# Reviewing an antibody Fv against bacterial thioredoxin

The target is a bacterial thioredoxin, a small protein that reduces disulfides through a pair of cysteines. The site lies around that pair, where an exposed tryptophan sits among charged residues.

Target sequence: MKVLNQDEIKNVMSSGSGIVYFGAPWCKDCKFAKPILEELEKAYLNINFYDVNVDDSEGVRDEYAIRHIPTIFYLKDGKEIYDRVVEPRSKSSIEEGIKKLM

Starting Fv: VH: EVQLVQSGAEVKKPGASVKVSCKASGYTFTKHFMHWVRQAPGQGLEWIGGINPKSGWTKYRQKFQGRVTMTADTSTSTVYMELSSLRSEDTAVYYCARGPNYSDEPDYDTGLDVWGQGTLVTVSS VL: DVQVTQSPSSLSASVGDRVTITCRSSQSLVDVDGTNYLSWYLHKPGKAPQLLIYEASTRASGVPDRFSGSGSGTDFTLTISSLQPEDFATYYCMQDFTNDDTFGQGTKVEIK

This is the structural model for those sequences.
Amino acid sequence: MKVLNQDEIKNVMSSGSGIVYFGAPWCKDCKFAKPILEELEKAYLNINFYDVNVDDSEGVRDEYAIRHIPTIFYLKDGKEIYDRVVEPRSKSSIEEGIKKLM
Amino acid sequence: EVQLVQSGAEVKKPGASVKVSCKASGYTFTKHFMHWVRQAPGQGLEWIGGINPKSGWTKYRQKFQGRVTMTADTSTSTVYMELSSLRSEDTAVYYCARGPNYSDEPDYDTGLDVWGQGTLVTVSS
Amino acid sequence: DVQVTQSPSSLSASVGDRVTITCRSSQSLVDVDGTNYLSWYLHKPGKAPQLLIYEASTRASGVPDRFSGSGSGTDFTLTISSLQPEDFATYYCMQDFTNDDTFGQGTKVEIK
Repeated sequence: MKVLNQDEIKNVMSSGSGIVYFGAPWCKDCKFAKPILEELEKAYLNINFYDVNVDDSEGVRDEYAIRHIPTIFYLKDGKEIYDRVVEPRSKSSIEEGIKKLM
Repeated sequence: EVQLVQSGAEVKKPGASVKVSCKASGYTFTKHFMHWVRQAPGQGLEWIGGINPKSGWTKYRQKFQGRVTMTADTSTSTVYMELSSLRSEDTAVYYCARGPNYSDEPDYDTGLDVWGQGTLVTVSS
Repeated sequence: DVQVTQSPSSLSASVGDRVTITCRSSQSLVDVDGTNYLSWYLHKPGKAPQLLIYEASTRASGVPDRFSGSGSGTDFTLTISSLQPEDFATYYCMQDFTNDDTFGQGTKVEIK
């Protein structure tokens, strides 16, 4: 997945399309979600998959109302077109939002 | 020597706030998550939340969401926990505890390996 | 949310006894790498808690060999092979698999 810096996060969240994954290395639930997203990236070649480390991204928690990680956004032209997925427990829960981006 | 030294006991009235400090020494402050745990009289240990001192990222137990704020001051290697809208059931000993190392080295989860001495907070009318 | 439940709530034992305490989780605590995110603590009145075991079975530094942890997934055990006078305390398991860490209710080990 493409790792975003602070400026890229603002651009993607305001006008970008695809999946935006918010996580951290210390996040144990992220050990489940991140490999699934990497697998899905290989399956959905026309969808952008973005990776944001919340420790390297100042103000992200408050600006996008992120209270738990992992959190997955589904964006089309900067708009959430599917409810964000928080702390997913299955591949199917992650994949449903991807189908809305197609 | 790794140490966590907490601020002294507090007596508060219902509806007030309390802020407990936890000063760390003997290790790299920004490489470890810091947790807060309490024990009310006659009760077990209860996790409140934690903070990554490097980024200020916090995680709180849902029951405390909206009443607790954790902050870190890297210049003094000190973590703070503030609990607002105090009730009598908030009477407890509050502990800070050092969590896992999050560095460029391979991470492993060591649990809560170093604890502060505890701070008694009494909420009474 | 993940719940962890200890058994028994209390027990009475004599010095030299083998003591077994169990911890059961409402969901699996093993990650994709095979690591179990369960730890065990000892707590005496007037003292801070002390870490005994982390990752289900790894003894923390300075913890005597009589303490051992076992189990995987949802069922975990703390064993004290020969109870010593200093081991009379309350014992807690804790999960930190999710972002919301959770302690068990505790097991008080009392002198018979």

All structures and outcomes here are model predictions, and experiments might show something different. Numbering is sequential along each chain, not by an antibody scheme, and binder residues are marked heavy or light.

At the start, heavy Phe33, Trp57 and Tyr102 surround target Trp26, while heavy Asn52 and Ser55 hydrogen-bond to target Asp55. Heavy Asp109 pairs with target Lys28, and light Asp31 with target Lys31. Each round modifies the incumbent, the best design so far, and is compared with it.

## Round 1: light Asp100Arg

Light Asp100Arg, in CDR-L3, is predicted to be beneficial and is carried forward. The aspartate has no lasting contact, whereas the arginine forms a salt bridge with target Glu87, probably helped by its length as well as its charge. Nearby, light Asp96 gains a backbone hydrogen bond to target Lys28, and light Asn99 settles against target Asp29.

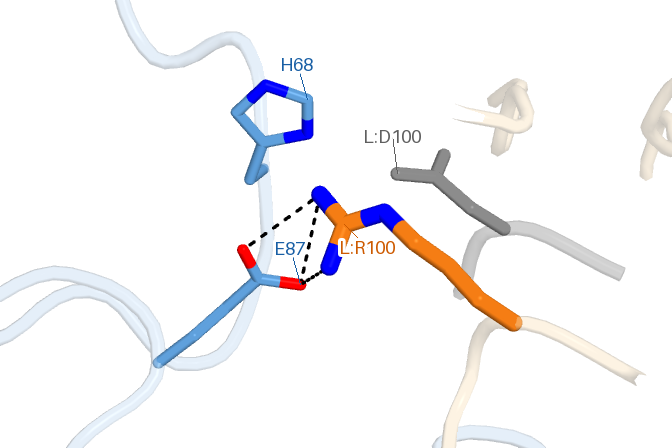
Light Asp100Arg is shown with the old side chain in gray, the new one in orange, and target His68 and Glu87 in blue. Dashes in these pictures mark polar contacts in a single prediction; the text follows the consensus of the predictions, so the two can differ.

## Round 2: light Asn99Asp

Light Asn99Asp is predicted to be neutral, so the incumbent stays. Both residues lie against target Cys27 and Asp29. The aspartate loses a hydrogen bond to the backbone of target Ile69 and puts a like charge beside target Asp29, but heavy Lys59 gains salt bridges to target Asp29 and Glu87. These effects may cancel.

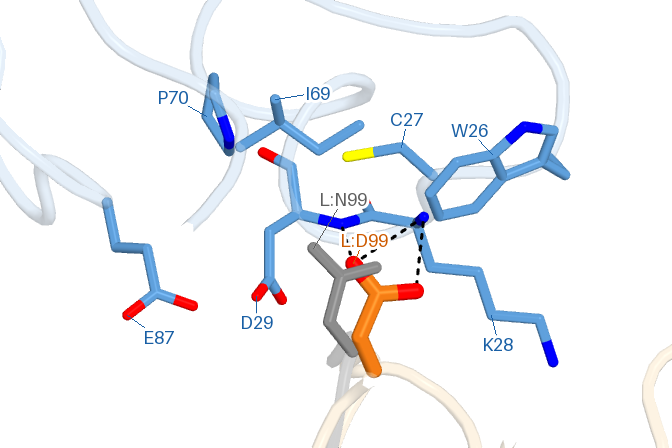
Light Asn99Asp is shown with target Cys27, Lys28, Asp29, Ile69 and Glu87.

## Round 3: heavy Phe33Leu, Tyr102Lys; light Asn99Asp, Arg100Asp

Heavy Phe33Leu and Tyr102Lys with light Asn99Asp and Arg100Asp score far below the incumbent. No reliable binding pose emerges, so only the old contacts offer clues. The set removes aromatic rings from around target Trp26 and replaces the partner of target Glu87 with an acid, and either could contribute.

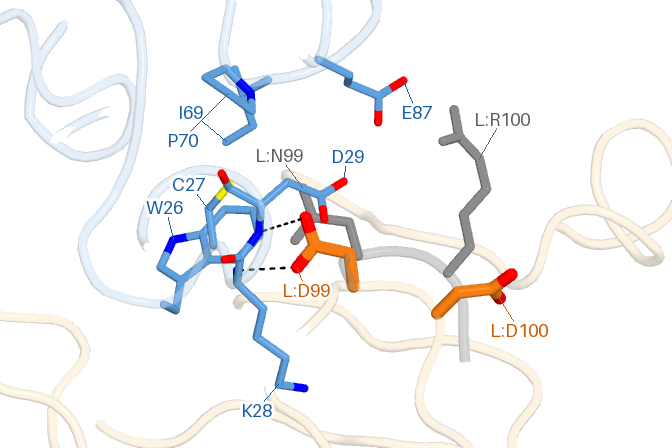
Light Asn99Asp and Arg100Asp appear with target Lys28, Asp29 and Glu87.

## Round 4: heavy Ser55Tyr, Trp57Pro, Asp109Glu; light Asn99Ser

The calculation strongly disfavors heavy Ser55Tyr, Trp57Pro and Asp109Glu with light Asn99Ser, and leaves the pose uncertain. In the incumbent, heavy Trp57 in CDR-H2 covers target Trp26, Val54, Arg61, Ile66 and Ile69. Proline is unlikely to fill that largely nonpolar patch, although the other changes also alter contacting residues and may share the blame.

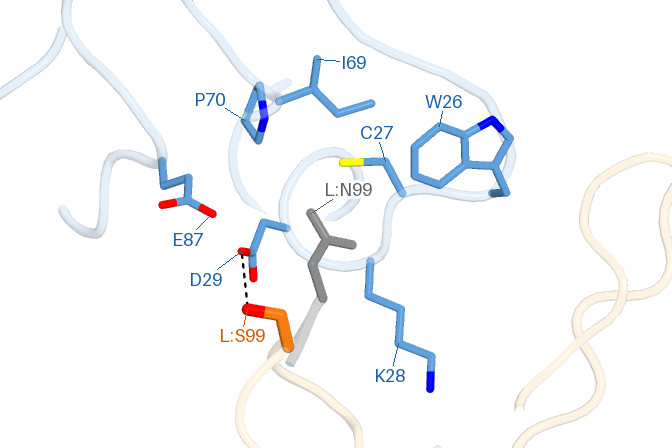
Light Asn99Ser is drawn with target Cys27, Lys28, Asp29 and Ile69.

## Round 5: light Arg100Thr

Predicted affinity falls with light Arg100Thr. The short, neutral threonine gives up the salt bridge to target Glu87, and light Asn99 loses its packing against target Cys27. With both aspartate and threonine scoring below arginine, a long, positive side chain appears to be what helps here.

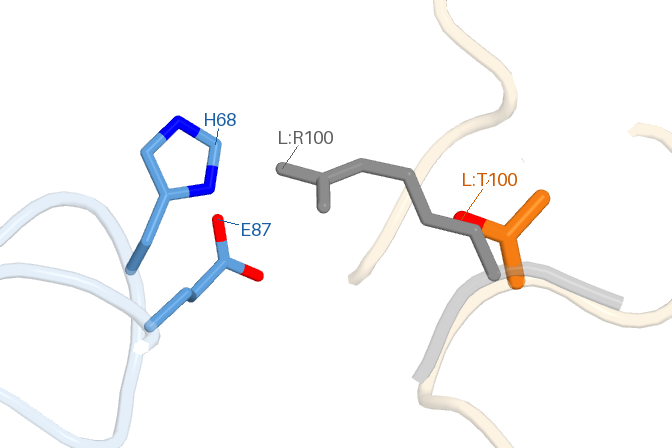
Light Arg100Thr is shown with target His68 and Glu87.

## Round 6: heavy Phe33Leu, Asn52Met, Lys54Asp; light Asn99Glu

With heavy Phe33Leu, Asn52Met and Lys54Asp plus light Asn99Glu, the Fv is predicted to bind far worse. It cannot be placed with confidence. Heavy Lys54 grazes target Asp56 and light Asn99 contacts target Asp29, so both new acids may meet repulsion, though neither is tested alone.

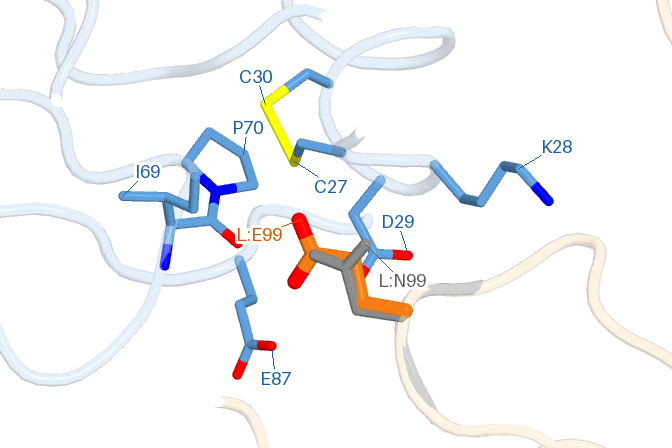
Light Asn99Glu is laid onto the earlier design's pose, with target Cys27, Lys28, Asp29 and Glu87.

## Round 7: heavy Ser55Gly

Heavy Ser55Gly is predicted to be deleterious. The serine packs against target Asp55 and hydrogen-bonds to it, while glycine merely brushes target Arg61. Heavy Asn52 and light Asn99 also lose hydrogen bonds. New contacts from heavy Trp57 to target Val60 and Arg67, and from heavy Thr58 to target His68, apparently do not compensate.

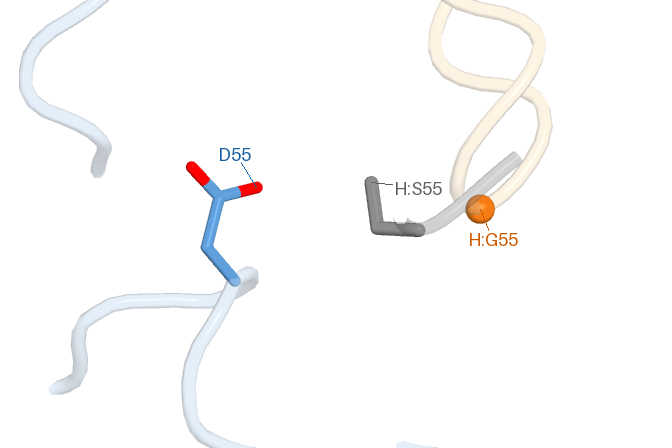
Heavy Ser55Gly appears with target Asp55.

## Round 8: heavy Trp57Asp, Tyr102Lys; light Tyr37Val

Predicted affinity falls sharply with heavy Trp57Asp and Tyr102Lys plus light Tyr37Val, and no dependable pose results. Charged side chains replace rings that rest on target Trp26, and valine replaces a tyrosine lying along target Lys28 and Lys31. The combined loss of packing is a likely cause.

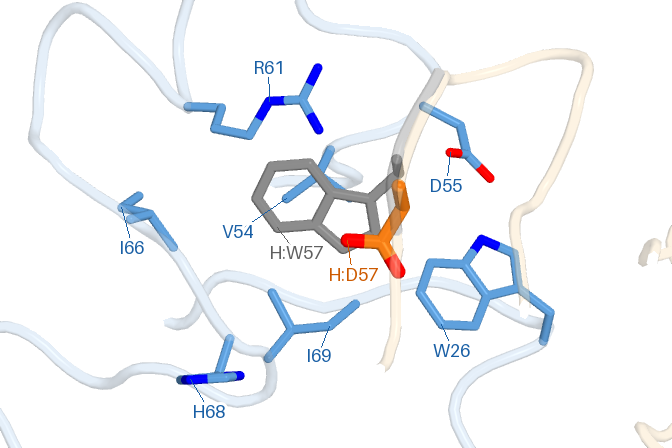
Heavy Trp57Asp is overlaid on the earlier design's pose, with target Trp26, Val54, Arg61, Ile66 and Ile69.

## Round 9: light Tyr37Arg

Light Tyr37Arg, in CDR-L1, scores about level with the incumbent and is not kept. It trades packing against target Lys28 and Lys31, and a hydrogen bond to the latter, for a positive charge close to target Lys28. The contacts do not explain why this is tolerated.

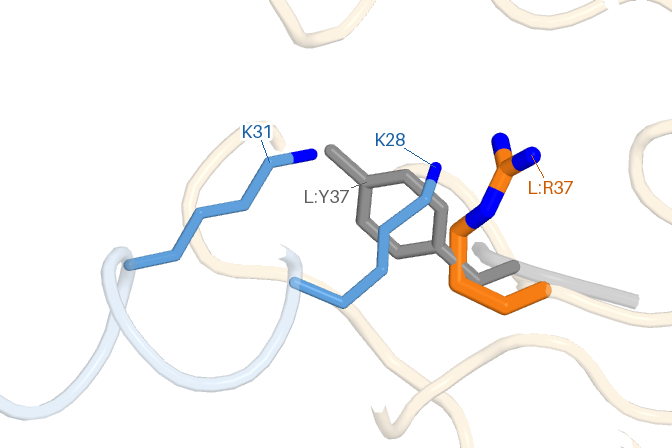
Light Tyr37Arg is drawn with target Lys28 and Lys31.

## Round 10: heavy Phe33Leu, Pro100Gln, Glu105Asp

Together, heavy Phe33Leu, Pro100Gln and Glu105Asp are predicted to be strongly deleterious, with the pose unresolved. Neither heavy Pro100 nor heavy Glu105 consistently touches the target. Both lie in CDR-H3, so an altered loop shape is possible, particularly as proline restrains the backbone.

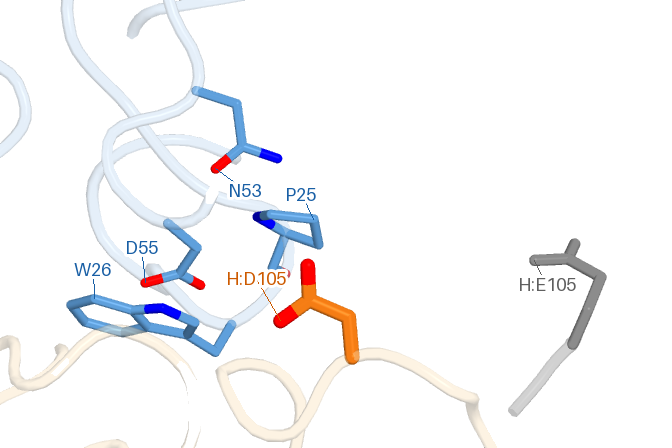
Heavy Glu105Asp is laid onto the earlier design's pose, with target Pro25, Trp26, Asn53 and Asp55.

## Round 11: heavy Phe33Leu

On its own, heavy Phe33Leu scores above the incumbent and is kept. This CDR-H1 leucine rests on target Trp26 as the phenylalanine does, while light Asp31 loses its salt bridge to target Lys31. Leucine may fit more comfortably, but the contacts leave the gain unexplained. The losses in rounds 3, 6 and 10 therefore probably depend on the accompanying changes.

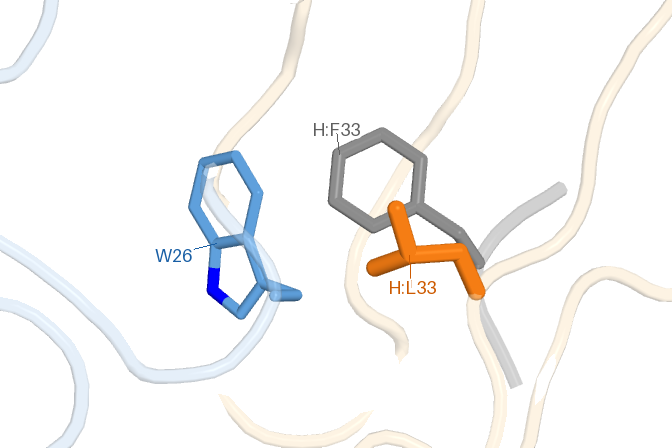
Heavy Phe33Leu is shown with target Trp26.

## Round 12: heavy Tyr102Asp; light Tyr37Asn, Thr98Val

Heavy Tyr102Asp with light Tyr37Asn and Thr98Val is strongly disfavored by the calculation, which finds no convincing pose. One tyrosine's packing against target Trp26 goes, as does the other's against target Lys28 and Lys31; light Thr98 makes only marginal contact. Since light position 37 tolerates arginine, heavy Tyr102Asp is a plausible but unproven culprit.

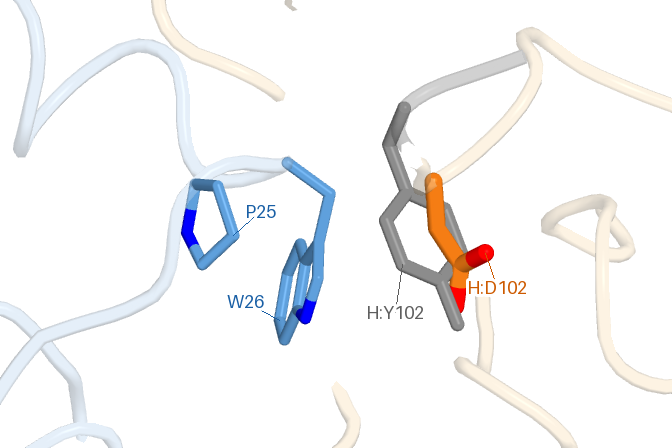
Heavy Tyr102Asp appears with target Pro25 and Trp26.

## Round 13: heavy Ser55Arg

Heavy Ser55Arg alone is predicted to bind far worse. The serine's hydrogen bond to target Asp55 is removed, and no trustworthy pose shows what replaces it. Arginine's charge should suit an aspartate, so its bulk may be hard to accommodate in this background.

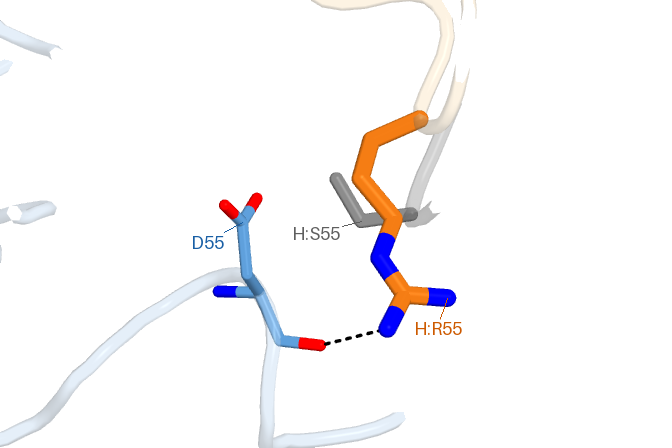
Heavy Ser55Arg is drawn with target Asp55.

## Round 14: heavy Ser55Arg; light Asp31Leu, Asn99Asp

Predicted affinity rises sharply when heavy Ser55Arg joins light Asp31Leu and Asn99Asp, and this design becomes the incumbent. Heavy Arg55 packs against target Asp55 and hydrogen-bonds to its backbone, while its own backbone bonds to target Arg61. Light Leu31 lies against target Lys31, where the aspartate no longer holds a contact.

Light Asp99 bonds to the backbone of target Lys28 and Asp29. As in round 2, heavy Lys59 bridges to target Asp29 and Glu87, perhaps easing repulsion between the acids; it also bonds to the backbone of target Ile69. Hydrogen bonds from heavy Asn52 to target Asp55 and from light Arg100 to target His68 are lost.

Alone, heavy Ser55Arg is strongly disfavored and light Asn99Asp is neutral in an earlier background, while light Asp31Leu is untested. The changes seem to depend on one another, and credit belongs to the set.

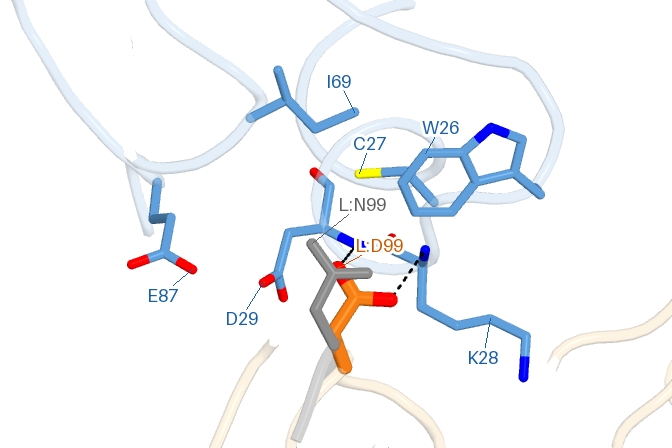
Light Asn99Asp appears with target Cys27, Lys28, Asp29, Ile69 and Glu87.

## Round 15: heavy Asn52Met, Lys54His, Ser103Asp; light Val30Leu

The calculation favors heavy Asn52Met, Lys54His and Ser103Asp with light Val30Leu, and all are carried forward. Heavy Asn52 now lies against target Trp26 without its former hydrogen bond, and methionine keeps that packing with a nonpolar side chain. Heavy His54 rests on target Asp55, which the lysine only skims. Heavy Asp103 and light Leu30 make no persistent contact. Better CDR-H2 packing may explain the gain, but no change is isolated.

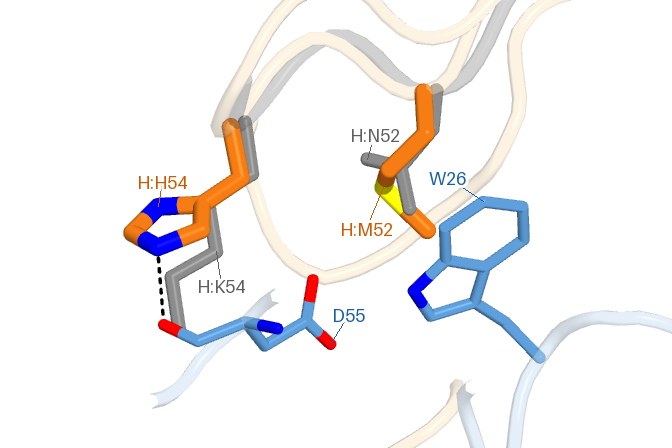
Heavy Asn52Met and Lys54His are shown with target Trp26 and Asp55.

## Round 16: heavy Gly56Glu

Heavy Gly56Glu leaves predicted affinity about unchanged, and the incumbent stands. Glycine and glutamate both only graze target Arg61, and no salt bridge appears despite the opposite charges.

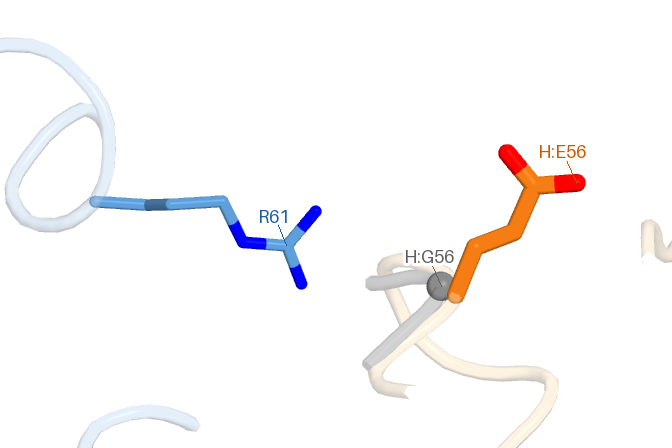
Heavy Gly56Glu is drawn with target Arg61.

## The resulting design and what the predictions favor

The best design overall comes from round 15. It carries heavy Phe33Leu, Asn52Met, Lys54His, Ser55Arg and Ser103Asp, and light Val30Leu, Asp31Leu, Asn99Asp and Asp100Arg. It is predicted to bind far better than the start, with a confidently modelled interface.

Final Fv: VH: EVQLVQSGAEVKKPGASVKVSCKASGYTFTKHLMHWVRQAPGQGLEWIGGIMPHRGWTKYRQKFQGRVTMTADTSTSTVYMELSSLRSEDTAVYYCARGPNYDDEPDYDTGLDVWGQGTLVTVSS VL: DVQVTQSPSSLSASVGDRVTITCRSSQSLLLVDGTNYLSWYLHKPGKAPQLLIYEASTRASGVPDRFSGSGSGTDFTLTISSLQPEDFATYYCMQDFTDRDTFGQGTKVEIK

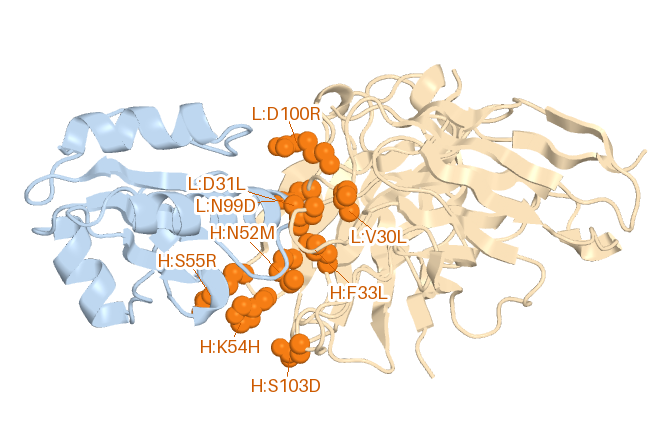
The final complex is shown with the target in pale blue, the binder in pale orange, and side chains that differ from the start as orange spheres.

The predictions favor a largely nonpolar enclosure for target Trp26, built from heavy Leu33, Met52, Trp57 and Tyr102. Every set that replaces heavy Trp57 or Tyr102 scores far lower, so both rings look worth keeping, although neither is changed alone.

Around that core, the modelled interface matches charges. Light Arg100 and heavy Lys59 meet target Glu87, and the lysine also pairs with target Asp29. Heavy Asp109 and light Asp96 meet target Lys28, and heavy Asp107 meets target Lys31. Nonpolar light Leu31, Val32 and Phe97 cover the helix bearing target Lys31, Phe32 and Pro35, while asparagine or aspartate at light 99 supplies hydrogen bonds to the target backbone.

The calculation disfavors aspartate or threonine at light 100 and glycine at heavy 55. It favors arginine at heavy 55 only in designs that also carry light Leu31 and Asp99, so those residues are best transferred together.